# Editing a nanobody against a probable thymidylate kinase

The target is a probable thymidylate kinase: MPKGFFIVFEGIDGSGKTTQSKLFSDFFSKKGKQVIWTKEPTDGDIGSLLSNKYLKEVDLPIVDALLFAADREEHLKKTVIPALSQGKIVISDRYYHSTLAYQQAQGLELKWLLELNKNFIKPDLTIIIDLEPEIAIERIEKDKKRKIEDRKKFEKLEFLKKVRKNFLDLSKVLKDEKIVVINGNKGKEEVFEAILKEIKKILF

The starting binder is a nanobody of 116 residues: QVQLVESGGGLVQPGGRLRLSCAASGFTGRIPLMQWYRQSPGTERELVAAIIGSGDYTDYGDSVKGRFTISRDNAKTTVYLEMNSLKPEDTATYYCSAYSLKGDYWGRGTQVTVSS

A model of the two together, with the target as the first chain:
């Protein structure tokens, strides 16, 4: 069986990662490749528990990290690994890089988060779409057609600054992974082109 | 409305040269990827060359590396394929392809025949 290819898209909320991940799912499909698009947290029972309850709760970061890891294990066994074994391209919108970036910003120790996630399969390529948090928040406000309260906005900005820093540090932390940082403060086509160049370097 | 038109095909002797052109019209915005493919009767289309964005990344099929060069004009509306040291095995219909975020588009093709 041909070997599958596992690509992960990462970045702070509002960075454009989801848009680009879906654009590449469409691109590979139109080029005749077998591709699946997926995300974490999943829509499964564990992922839904995160999305509908625990990510809305204040300050339960150990619970969040454990539930993300559990959801990830189920996601890998039921969806990702079977697709890769069939030679498919798997595009995931978020993976354990999100846990390392977000849960560390919530105050958890990086060493523990690394240990928690050490046995999950490594992507063939991880794309971090980097964007200044101020711009990311502006994009979120535009999409929702409402302003965030000034106090909540300041708190969200400070949190996203920590998350962004943690994403940008990942290439130093995960030295045996292929991690590329893409400037997200560009037009949608320009971001797509930059990502396509990195994919082409690996997928021939 | 959206249109890709190839030109420059023809009959050439082995060792000869040809330049193919592909003119793109009706596109709005950038065209992130333009490619040349070829197909001989009874075979599948094969990738010949690709160019991304403004031309700072190019890629070639193994059988044409070192002999063919892909390029774009400054307006980014025309892509070229310079074909040197042509071989009978290069005989095929050559197709231009453009991928935009709005779709994947193909020209009608131009015939290249390399024959003694």
């Amino acid at each position: 069986m041909p070997k599958g290819f596992f690509i992960v898209f990462e970045g702070i909320d509002g960075s454009g990662k989801t848009t680009q991940s879906k654009l590449f799912s469409d691109f590979f499909s139109k080029k005749g490749k077998q591709v699946i698009w997926t995300k974490e947290p999943t829509d499964g029972d564990i992922g839904s528990l995160l999305s509908n309850k625990y990510l809305k709760e204040v300050d339960l970061p150990i619970v969040d990290a454990l539930l993300f890891a559990a959801d990830r294990e189920e996601h890998l066994k039921k969806t990702v690994i079977p697709a890769l074994s069939q030679g498919k391209i798997v595009i995931s919108d978020r993976y354990y890089h999100s846990t390392l970036a977000y849960q560390q910003a919530q105050g958890l120790e990086l060493k523990w988060l690394l240990e928690l996630n050490k046995n999950f399969i490594k992507p063939d390529l991880t794309i971090i779409i980097d964007l200044e948090p101020e711009i990311a928040i502006e994009r979120i406000e535009k999409d929702k057609k409402r302003k965030i309260e000034d106090r909540k906005k300041f708190e969200k900005l400070e949190f996203l600054k920590k998350v962004r820093k943690n994403f940008l540090d990942l290439s130093k932390v995960l030295k045996d992974e292929k991690i590329v940082v893409i400037n997200g403060n560009k037009g949608k086509e320009e971001v797509f082109e930059a990502i396509l160049k990195e994919i082409k370097k690996i997928l021939f | 409305q959206v249109q890709l038109v190839e030109s420059g095909g023809g009959l050439v002797q082995p060792g000869g040269r040809l330049r193919l052109s592909c003119a793109a019209s009706g596109f709005t915005g950038r065209i992130p990827l333009m490619q040349w493919y070829r197909q001989s009767p009874g075979t599948e289309r094969e990738l010949v060359a690709a160019i991304i964005g403004s031309g700072d990344y190019t890629d070639y099929g193994d059988s044409v590396k070192g002999r063919f060069t892909i390029s774009r004009d400054n307006a980014k509306t025309t892509v070229y394929l310079e074909m040197n040291s042509l071989k009978p095995e290069d005989t095929a219909t050559y197709y231009c392809s453009a991928y935009s975020l709005k779709g994947d588009y193909w020209g009608r093709g131009t015939q290249v025949t390399v024959s003694s």

The site is mostly helical. The target offers hydrophobic side chains (Leu23, Phe27, Phe192, Leu196 and the loop residue Phe204), acidic ones such as Glu189 and Glu193, and several lysines, including Lys31, Lys197 and Lys200. Residues are numbered sequentially along each chain, not by an antibody scheme, and CDR1 to CDR3 are the nanobody's binding loops.

All structures and effects on binding here are computed predictions, not laboratory measurements. At each step, a script edits the best design so far.

## Step 1: P32H/Y99K

Binder Pro32 in CDR1 rests against target Phe192 and Glu193, and binder Tyr99 in CDR3 against target Phe27 and Phe192. Is P32H/Y99K likely to harm binding?

Yes, the predicted harm is large, and no reliable pose emerges. A charged lysine may suit the two phenylalanines poorly, though the histidine could also be responsible.

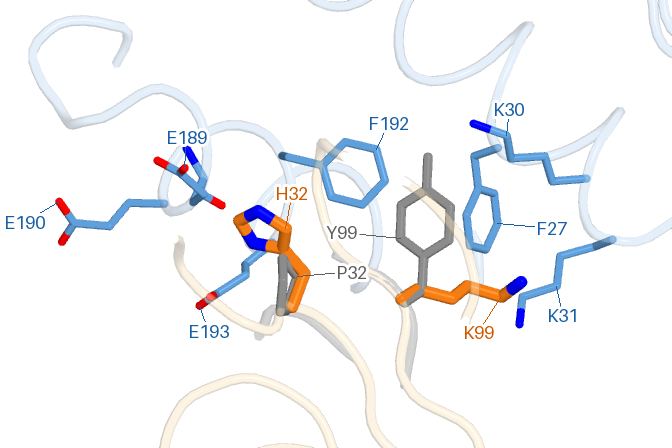
P32H/Y99K is laid onto the earlier pose near target Phe27, Phe192 and Glu193, with old side chains gray, new ones orange and target residues blue. Only one of the repeated predictions is pictured each time, with dashes for its possible hydrogen bonds; the description keeps to bonds found in a majority of the models.

## Step 2: L33D/D56N

Binder Leu33 in CDR1 touches target Phe27, while binder Asp56 in CDR2 forms a salt bridge with target Lys197. Is L33D/D56N tolerated without loss of affinity?

No, predicted affinity falls sharply, and the binder's placement is uncertain. Putting a charge beside an aromatic ring and removing a charge pair could both be costly.

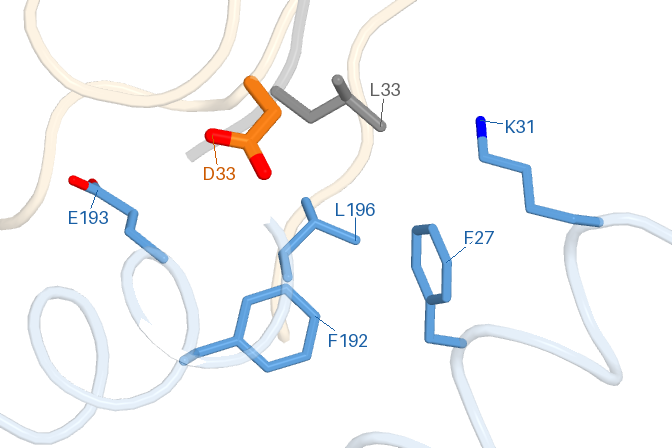
L33D is overlaid on the earlier pose near target Phe27 and Leu196.

## Step 3: L33F/S97A

Binder Leu33 meets target Phe27, and binder Ser97 in CDR3 grazes target Lys31. How does L33F/S97A bind compared with the best design so far?

It is predicted to bind far more weakly, with no dependable pose. Phenylalanine is still hydrophobic, so its bulk may be the problem, or the lost serine hydroxyl may matter.

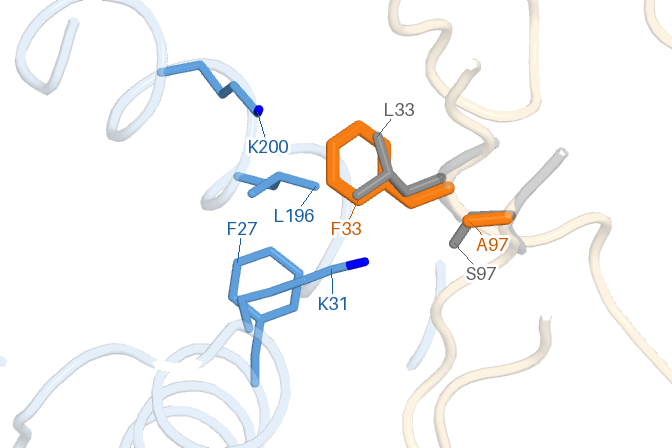
L33F/S97A is superimposed on the earlier pose beside target Phe27 and Lys31.

## Step 4: S97D/Y99G

Binder Ser97 lies just within reach of target Lys31, and binder Tyr99 leans on target Phe27 and Phe192. Is S97D/Y99G likely to hurt binding?

Yes, modelled binding is much worse, and the complex is poorly defined. Aspartate could in principle pair with the lysine, but glycine removes an entire ring, probably leaving hydrophobic surface uncovered.

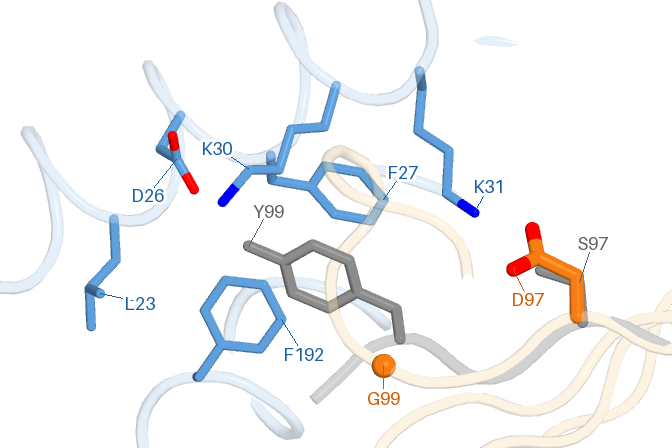
S97D/Y99G is laid onto the earlier pose near target Phe27, Lys31 and Phe192.

## Step 5: Y99W/L101Y

In the binder's CDR3, Tyr99 covers target Phe27 and Phe192, and its neighbour Leu101 contacts target Leu23, Lys188, Glu189 and Phe192. Does affinity survive Y99W/L101Y?

No, a large loss is predicted, without a trustworthy pose. Both side chains grow, so crowding is plausible, as is a poor setting for the new hydroxyl.

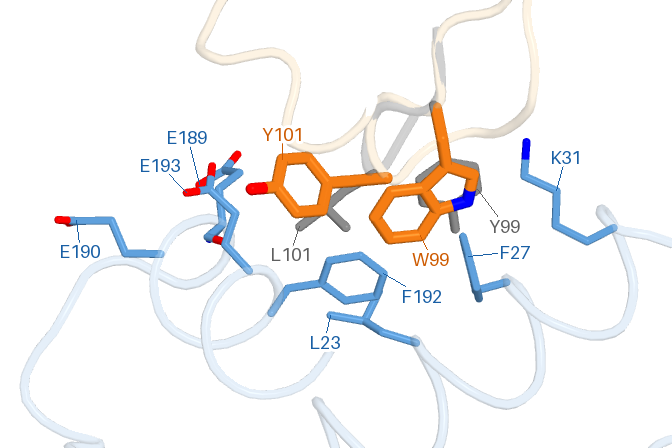
Y99W/L101Y is overlaid on the earlier pose by target Leu23, Phe27 and Phe192.

## Step 6: L33N/Y99L

Binder Leu33 and Tyr99 share target Phe27, and the tyrosine also reaches target Phe192. How does L33N/Y99L compare in binding?

It is expected to bind far more weakly and cannot be placed reliably. A polar amide and a smaller, nonaromatic side chain may cover the target's rings less well. The starting sequence remains the best design so far.

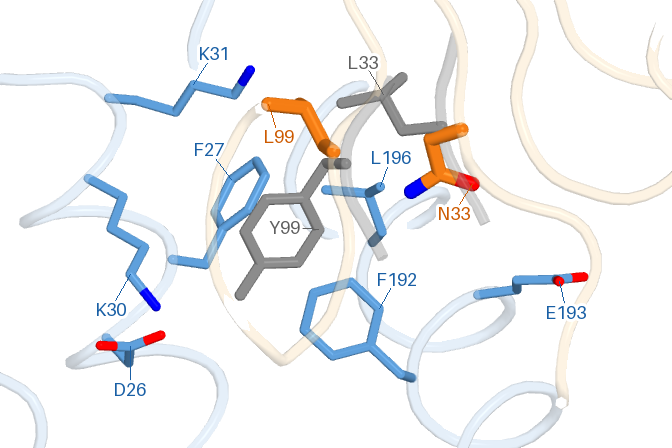
L33N/Y99L is set onto the earlier pose near target Phe27 and Phe192.

## Step 7: P32L/D104E

Binder Pro32 touches target Phe192 and Glu193, and binder Asp104 in CDR3 forms a salt bridge with target Lys31. Is P32L/D104E likely to harm binding?

No, it is predicted to help, and both edits are carried forward. Leucine keeps the proline's partners and adds target Glu189, while glutamate keeps the bridge and also lies against the lysine. Elsewhere, binder Tyr57 gains target Lys201, and binder Arg30 loses target Glu190. Fuller packing may explain the gain, but neither edit can be credited alone.

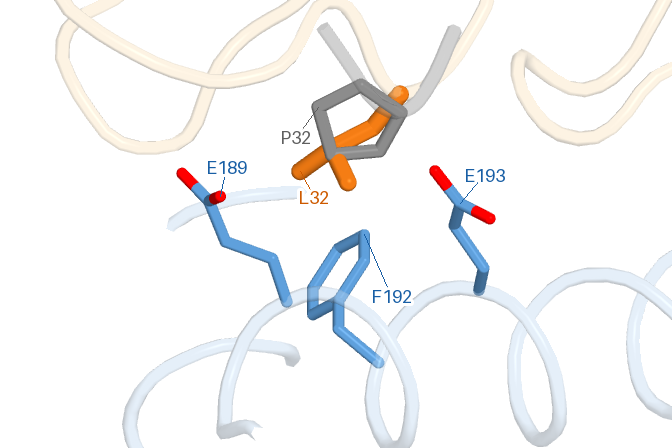
P32L is shown with target Glu189, Phe192 and Glu193.

## Step 8: L32M/L101F

Binder Leu32 contacts target Glu189, Phe192 and Glu193, and binder Leu101 contacts target Leu23, Lys188, Glu189 and Phe192. Is L32M/L101F tolerated without loss of affinity?

Yes, predicted affinity is about unchanged, though the edits are not kept. Both new side chains retain the same partners, which suggests that these positions accept some other hydrophobic shapes.

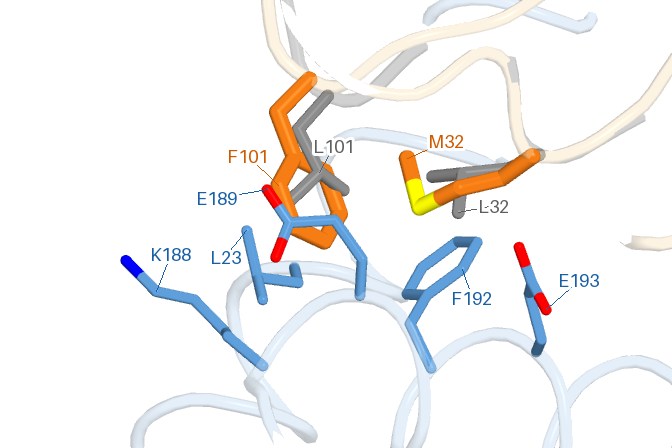
L32M/L101F appears with target Leu23, Glu189 and Phe192.

## Step 9: L32Y/Y57L

Binder Leu32 sits against target Glu189, Phe192 and Glu193, while binder Tyr57 in CDR2 lies along target Lys197, Lys200 and Lys201. How does L32Y/Y57L bind relative to the best design so far?

Its computed binding is far weaker. Binder Tyr32 keeps the same partners, but binder Leu57 misses target Lys201, and binder Arg30 loses its packing and backbone hydrogen bond with target Glu189. Despite a new salt bridge from binder Asp59 to target Lys200, the fit may suffer because the new ring displaces neighbours or leucine covers the lysines poorly.

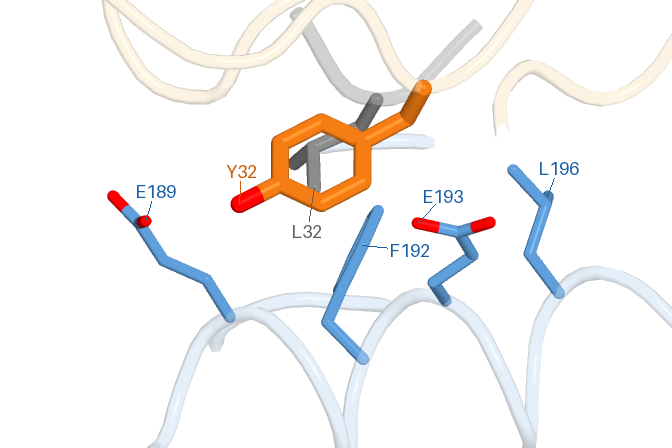
L32Y is shown among target Glu189, Phe192, Glu193 and Leu196.

## Step 10: G53H/E104S

Binder Gly53 in CDR2 skims target Glu193, and binder Glu104 pairs with target Lys31. Is G53H/E104S likely to be harmful?

Yes, binding is predicted to weaken. Histidine makes little more contact than glycine, and serine only brushes the lysine. The missing salt bridge is a likely cause, although its effect is not isolated.

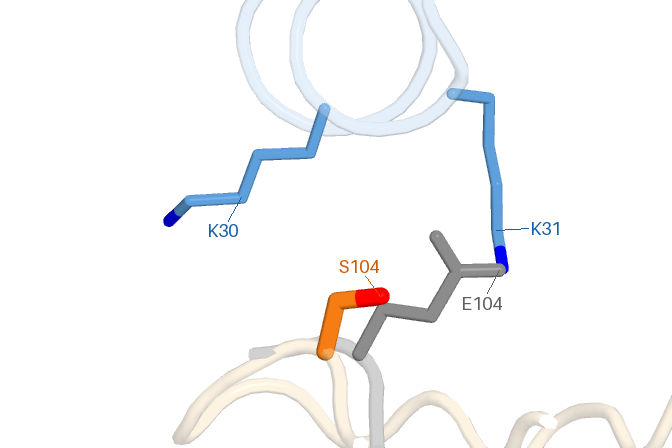
E104S appears beside target Lys30 and Lys31.

## Step 11: D59A/E104D

Binder Asp59 in CDR2 scarcely reaches target Phe204, while binder Glu104 holds target Lys31 by packing and a salt bridge. Is D59A/E104D tolerated without loss of affinity?

Yes, predicted affinity even improves, making this the best design so far. Alanine settles against the phenylalanine, and the restored aspartate keeps both interactions with the lysine. A methyl group plausibly suits an aromatic ring better than a carboxylate does, though either edit may contribute.

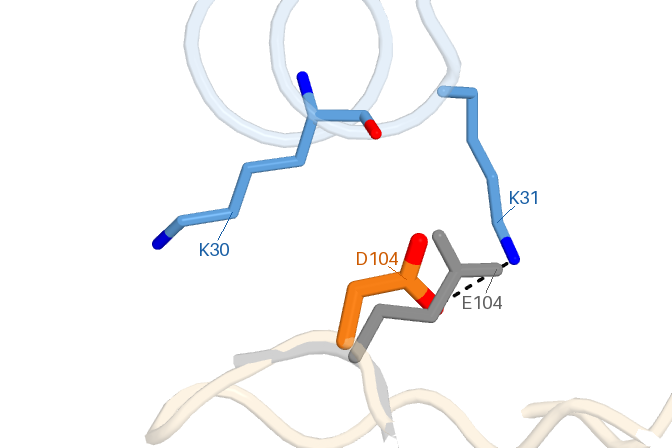
E104D is shown with target Lys30 and Lys31.

## Step 12: G29S/L32G

Binder Gly29 in CDR1 grazes target Glu189, and binder Leu32 now rests on target Glu189 and Phe192. How does G29S/L32G compare in binding?

It is predicted to bind much more weakly, with no reliable arrangement. Removing the leucine side chain probably leaves a gap, and serine may also restrict the loop's shape.

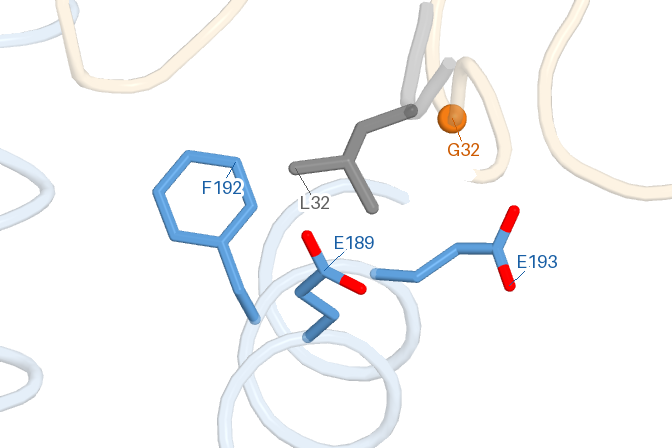
L32G is laid onto the earlier pose near target Glu189, Phe192 and Glu193.

## Step 13: L33V/D104Y

Binder Leu33 now reaches target Phe27, Leu196 and Lys200, and binder Asp104 pairs with target Lys31. Is L33V/D104Y likely to hurt binding?

Yes, the predicted damage is large. Tyrosine touches target Phe27, Lys30 and Lys31 but forms no salt bridge. Valine falls short of target Lys200, and binder Leu101 loses target Phe192. The added aromatic contact apparently cannot replace the lost charge pair and packing.

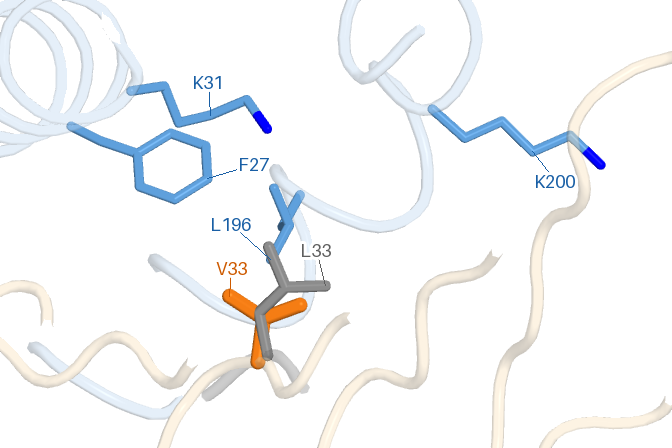
L33V appears with target Phe27, Leu196 and Lys200.

## Step 14: A59K/L101N

Binder Ala59 touches target Phe204, and binder Leu101 nestles among target Leu23, Lys188, Glu189 and Phe192. Is affinity preserved with A59K/L101N?

No, predicted affinity drops steeply, and the pose is uncertain. Both edits bring polar groups to hydrophobic contacts, where they may shed water without finding partners.

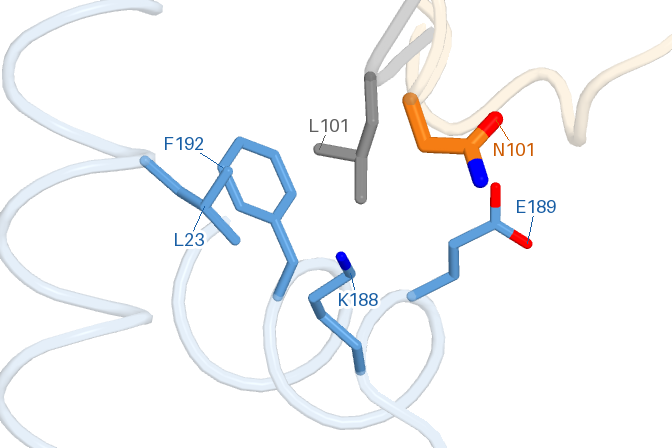
L101N is overlaid on the earlier pose near target Leu23 and Phe192.

## Step 15: Y57M/L101Y

Binder Tyr57 lines target Lys197, Lys200 and Lys201, while binder Leu101 occupies the patch around target Leu23 and Phe192. How does Y57M/L101Y bind compared with the best design so far?

It is expected to bind far more weakly, and no convincing pose results. Since phenylalanine is tolerated at binder position 101 in step 8, tyrosine's hydroxyl is a suspect, but so is losing the ring at binder position 57.

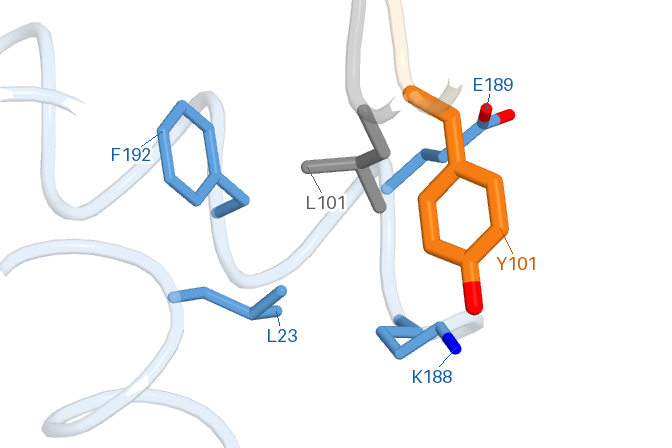
L101Y is set onto the earlier pose among target Leu23, Lys188, Glu189 and Phe192.

## Step 16: G29H/A59Y

Binder Gly29 makes only faint contact with target Glu189, and binder Ala59 meets target Phe204. Is G29H/A59Y likely to harm binding?

Yes, modelled binding is weaker. Histidine remains peripheral, while tyrosine touches target Lys200 and Phe204. Binder Leu33 and Tyr57 lose target Lys200 and Lys201 respectively, so the larger ring may gain contact at their expense.

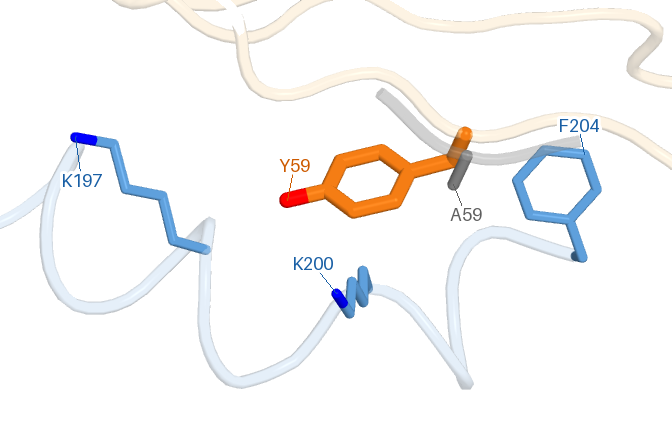
A59Y is shown with target Lys197, Lys200 and Phe204.

## Step 17: R30E/D56N

Binder Arg30 in CDR1 lies against target Glu189 and forms a salt bridge with target Glu193, while binder Asp56 now only brushes target Lys197. Is R30E/D56N tolerated without loss of affinity?

No, a large loss is predicted, and the binder has no dependable placement. The reversed charge probably repels the target's glutamates, though the asparagine may contribute too.

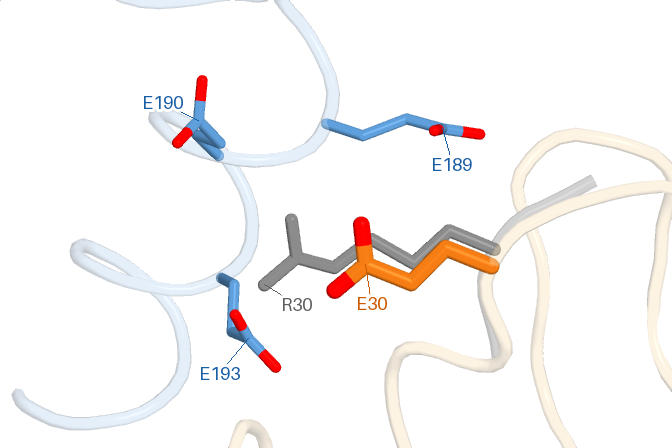
R30E is laid onto the earlier pose by target Glu189, Glu190 and Glu193.

## Step 18: R30I/I52Y

Binder Arg30 engages target Glu189 and Glu193, and binder Ile52 in CDR2 contacts target Glu193, Leu196 and Lys197. How does R30I/I52Y compare in binding?

Its predicted binding is far weaker. Binder Ile30 still touches target Glu189, and binder Tyr52 meets target Leu196 and Lys197, hydrogen bonding to their backbone. However, target Glu193 loses its salt bridge and now lies near the like-charged binder Asp56, which may outweigh the new bonds.

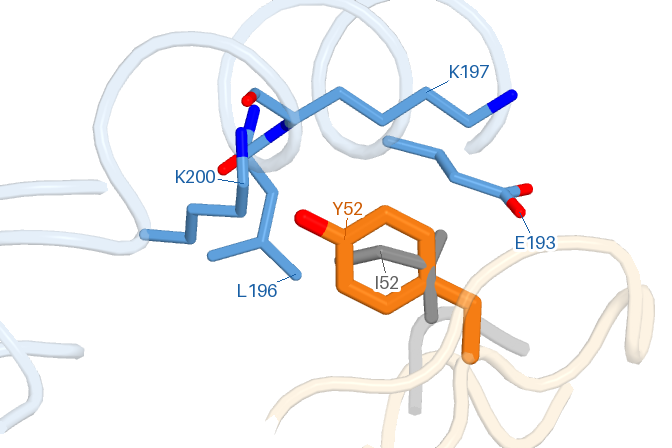
I52Y appears with target Glu193, Leu196 and Lys197.

## The design with P32L/D59A

The best design overall comes from step 11: QVQLVESGGGLVQPGGRLRLSCAASGFTGRILLMQWYRQSPGTERELVAAIIGSGDYTAYGDSVKGRFTISRDNAKTTVYLEMNSLKPEDTATYYCSAYSLKGDYWGRGTQVTVSS

It is predicted to bind far better than the start. Only P32L and D59A remain as differences, because binder position 104 returns to aspartate.

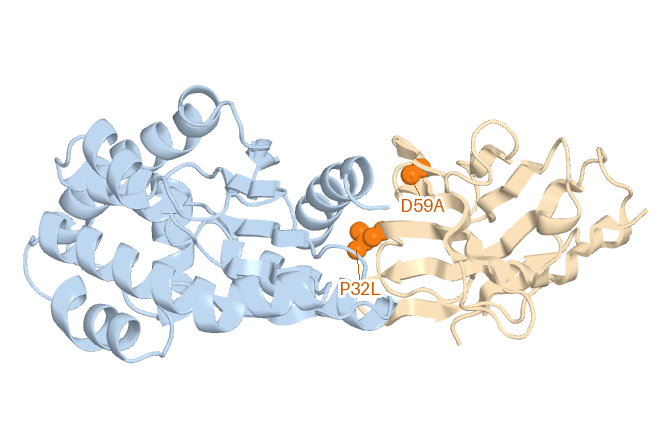
The whole complex shows the target in pale blue, the binder in pale orange and the P32L/D59A side chains as orange spheres.

## What this target wants from a binder

The predictions favor a hydrophobic centre supported by charge pairs. Because every step changes two residues, preferences at single positions are inferences.

At the centre, binder Leu32, Leu33, Tyr99 and Leu101 together cover target Leu23, Phe27, Phe192 and Leu196. On the binder, position 32 suits leucine or methionine, and 101 leucine or phenylalanine, while every variant replacing Leu33 or Tyr99 fares far worse. In its CDR2, the predictions favor keeping Ile52 and Tyr57 along the target helix, with a small, nonpolar Ala59 against target Phe204.

The favored charges are a positive binder Arg30 for target Glu193 and an acidic side chain at binder position 104 for target Lys31. The predictions argue against removing those charges, putting polar groups or glycine in place of the central hydrophobic side chains, and adding bulk simply to gain contacts.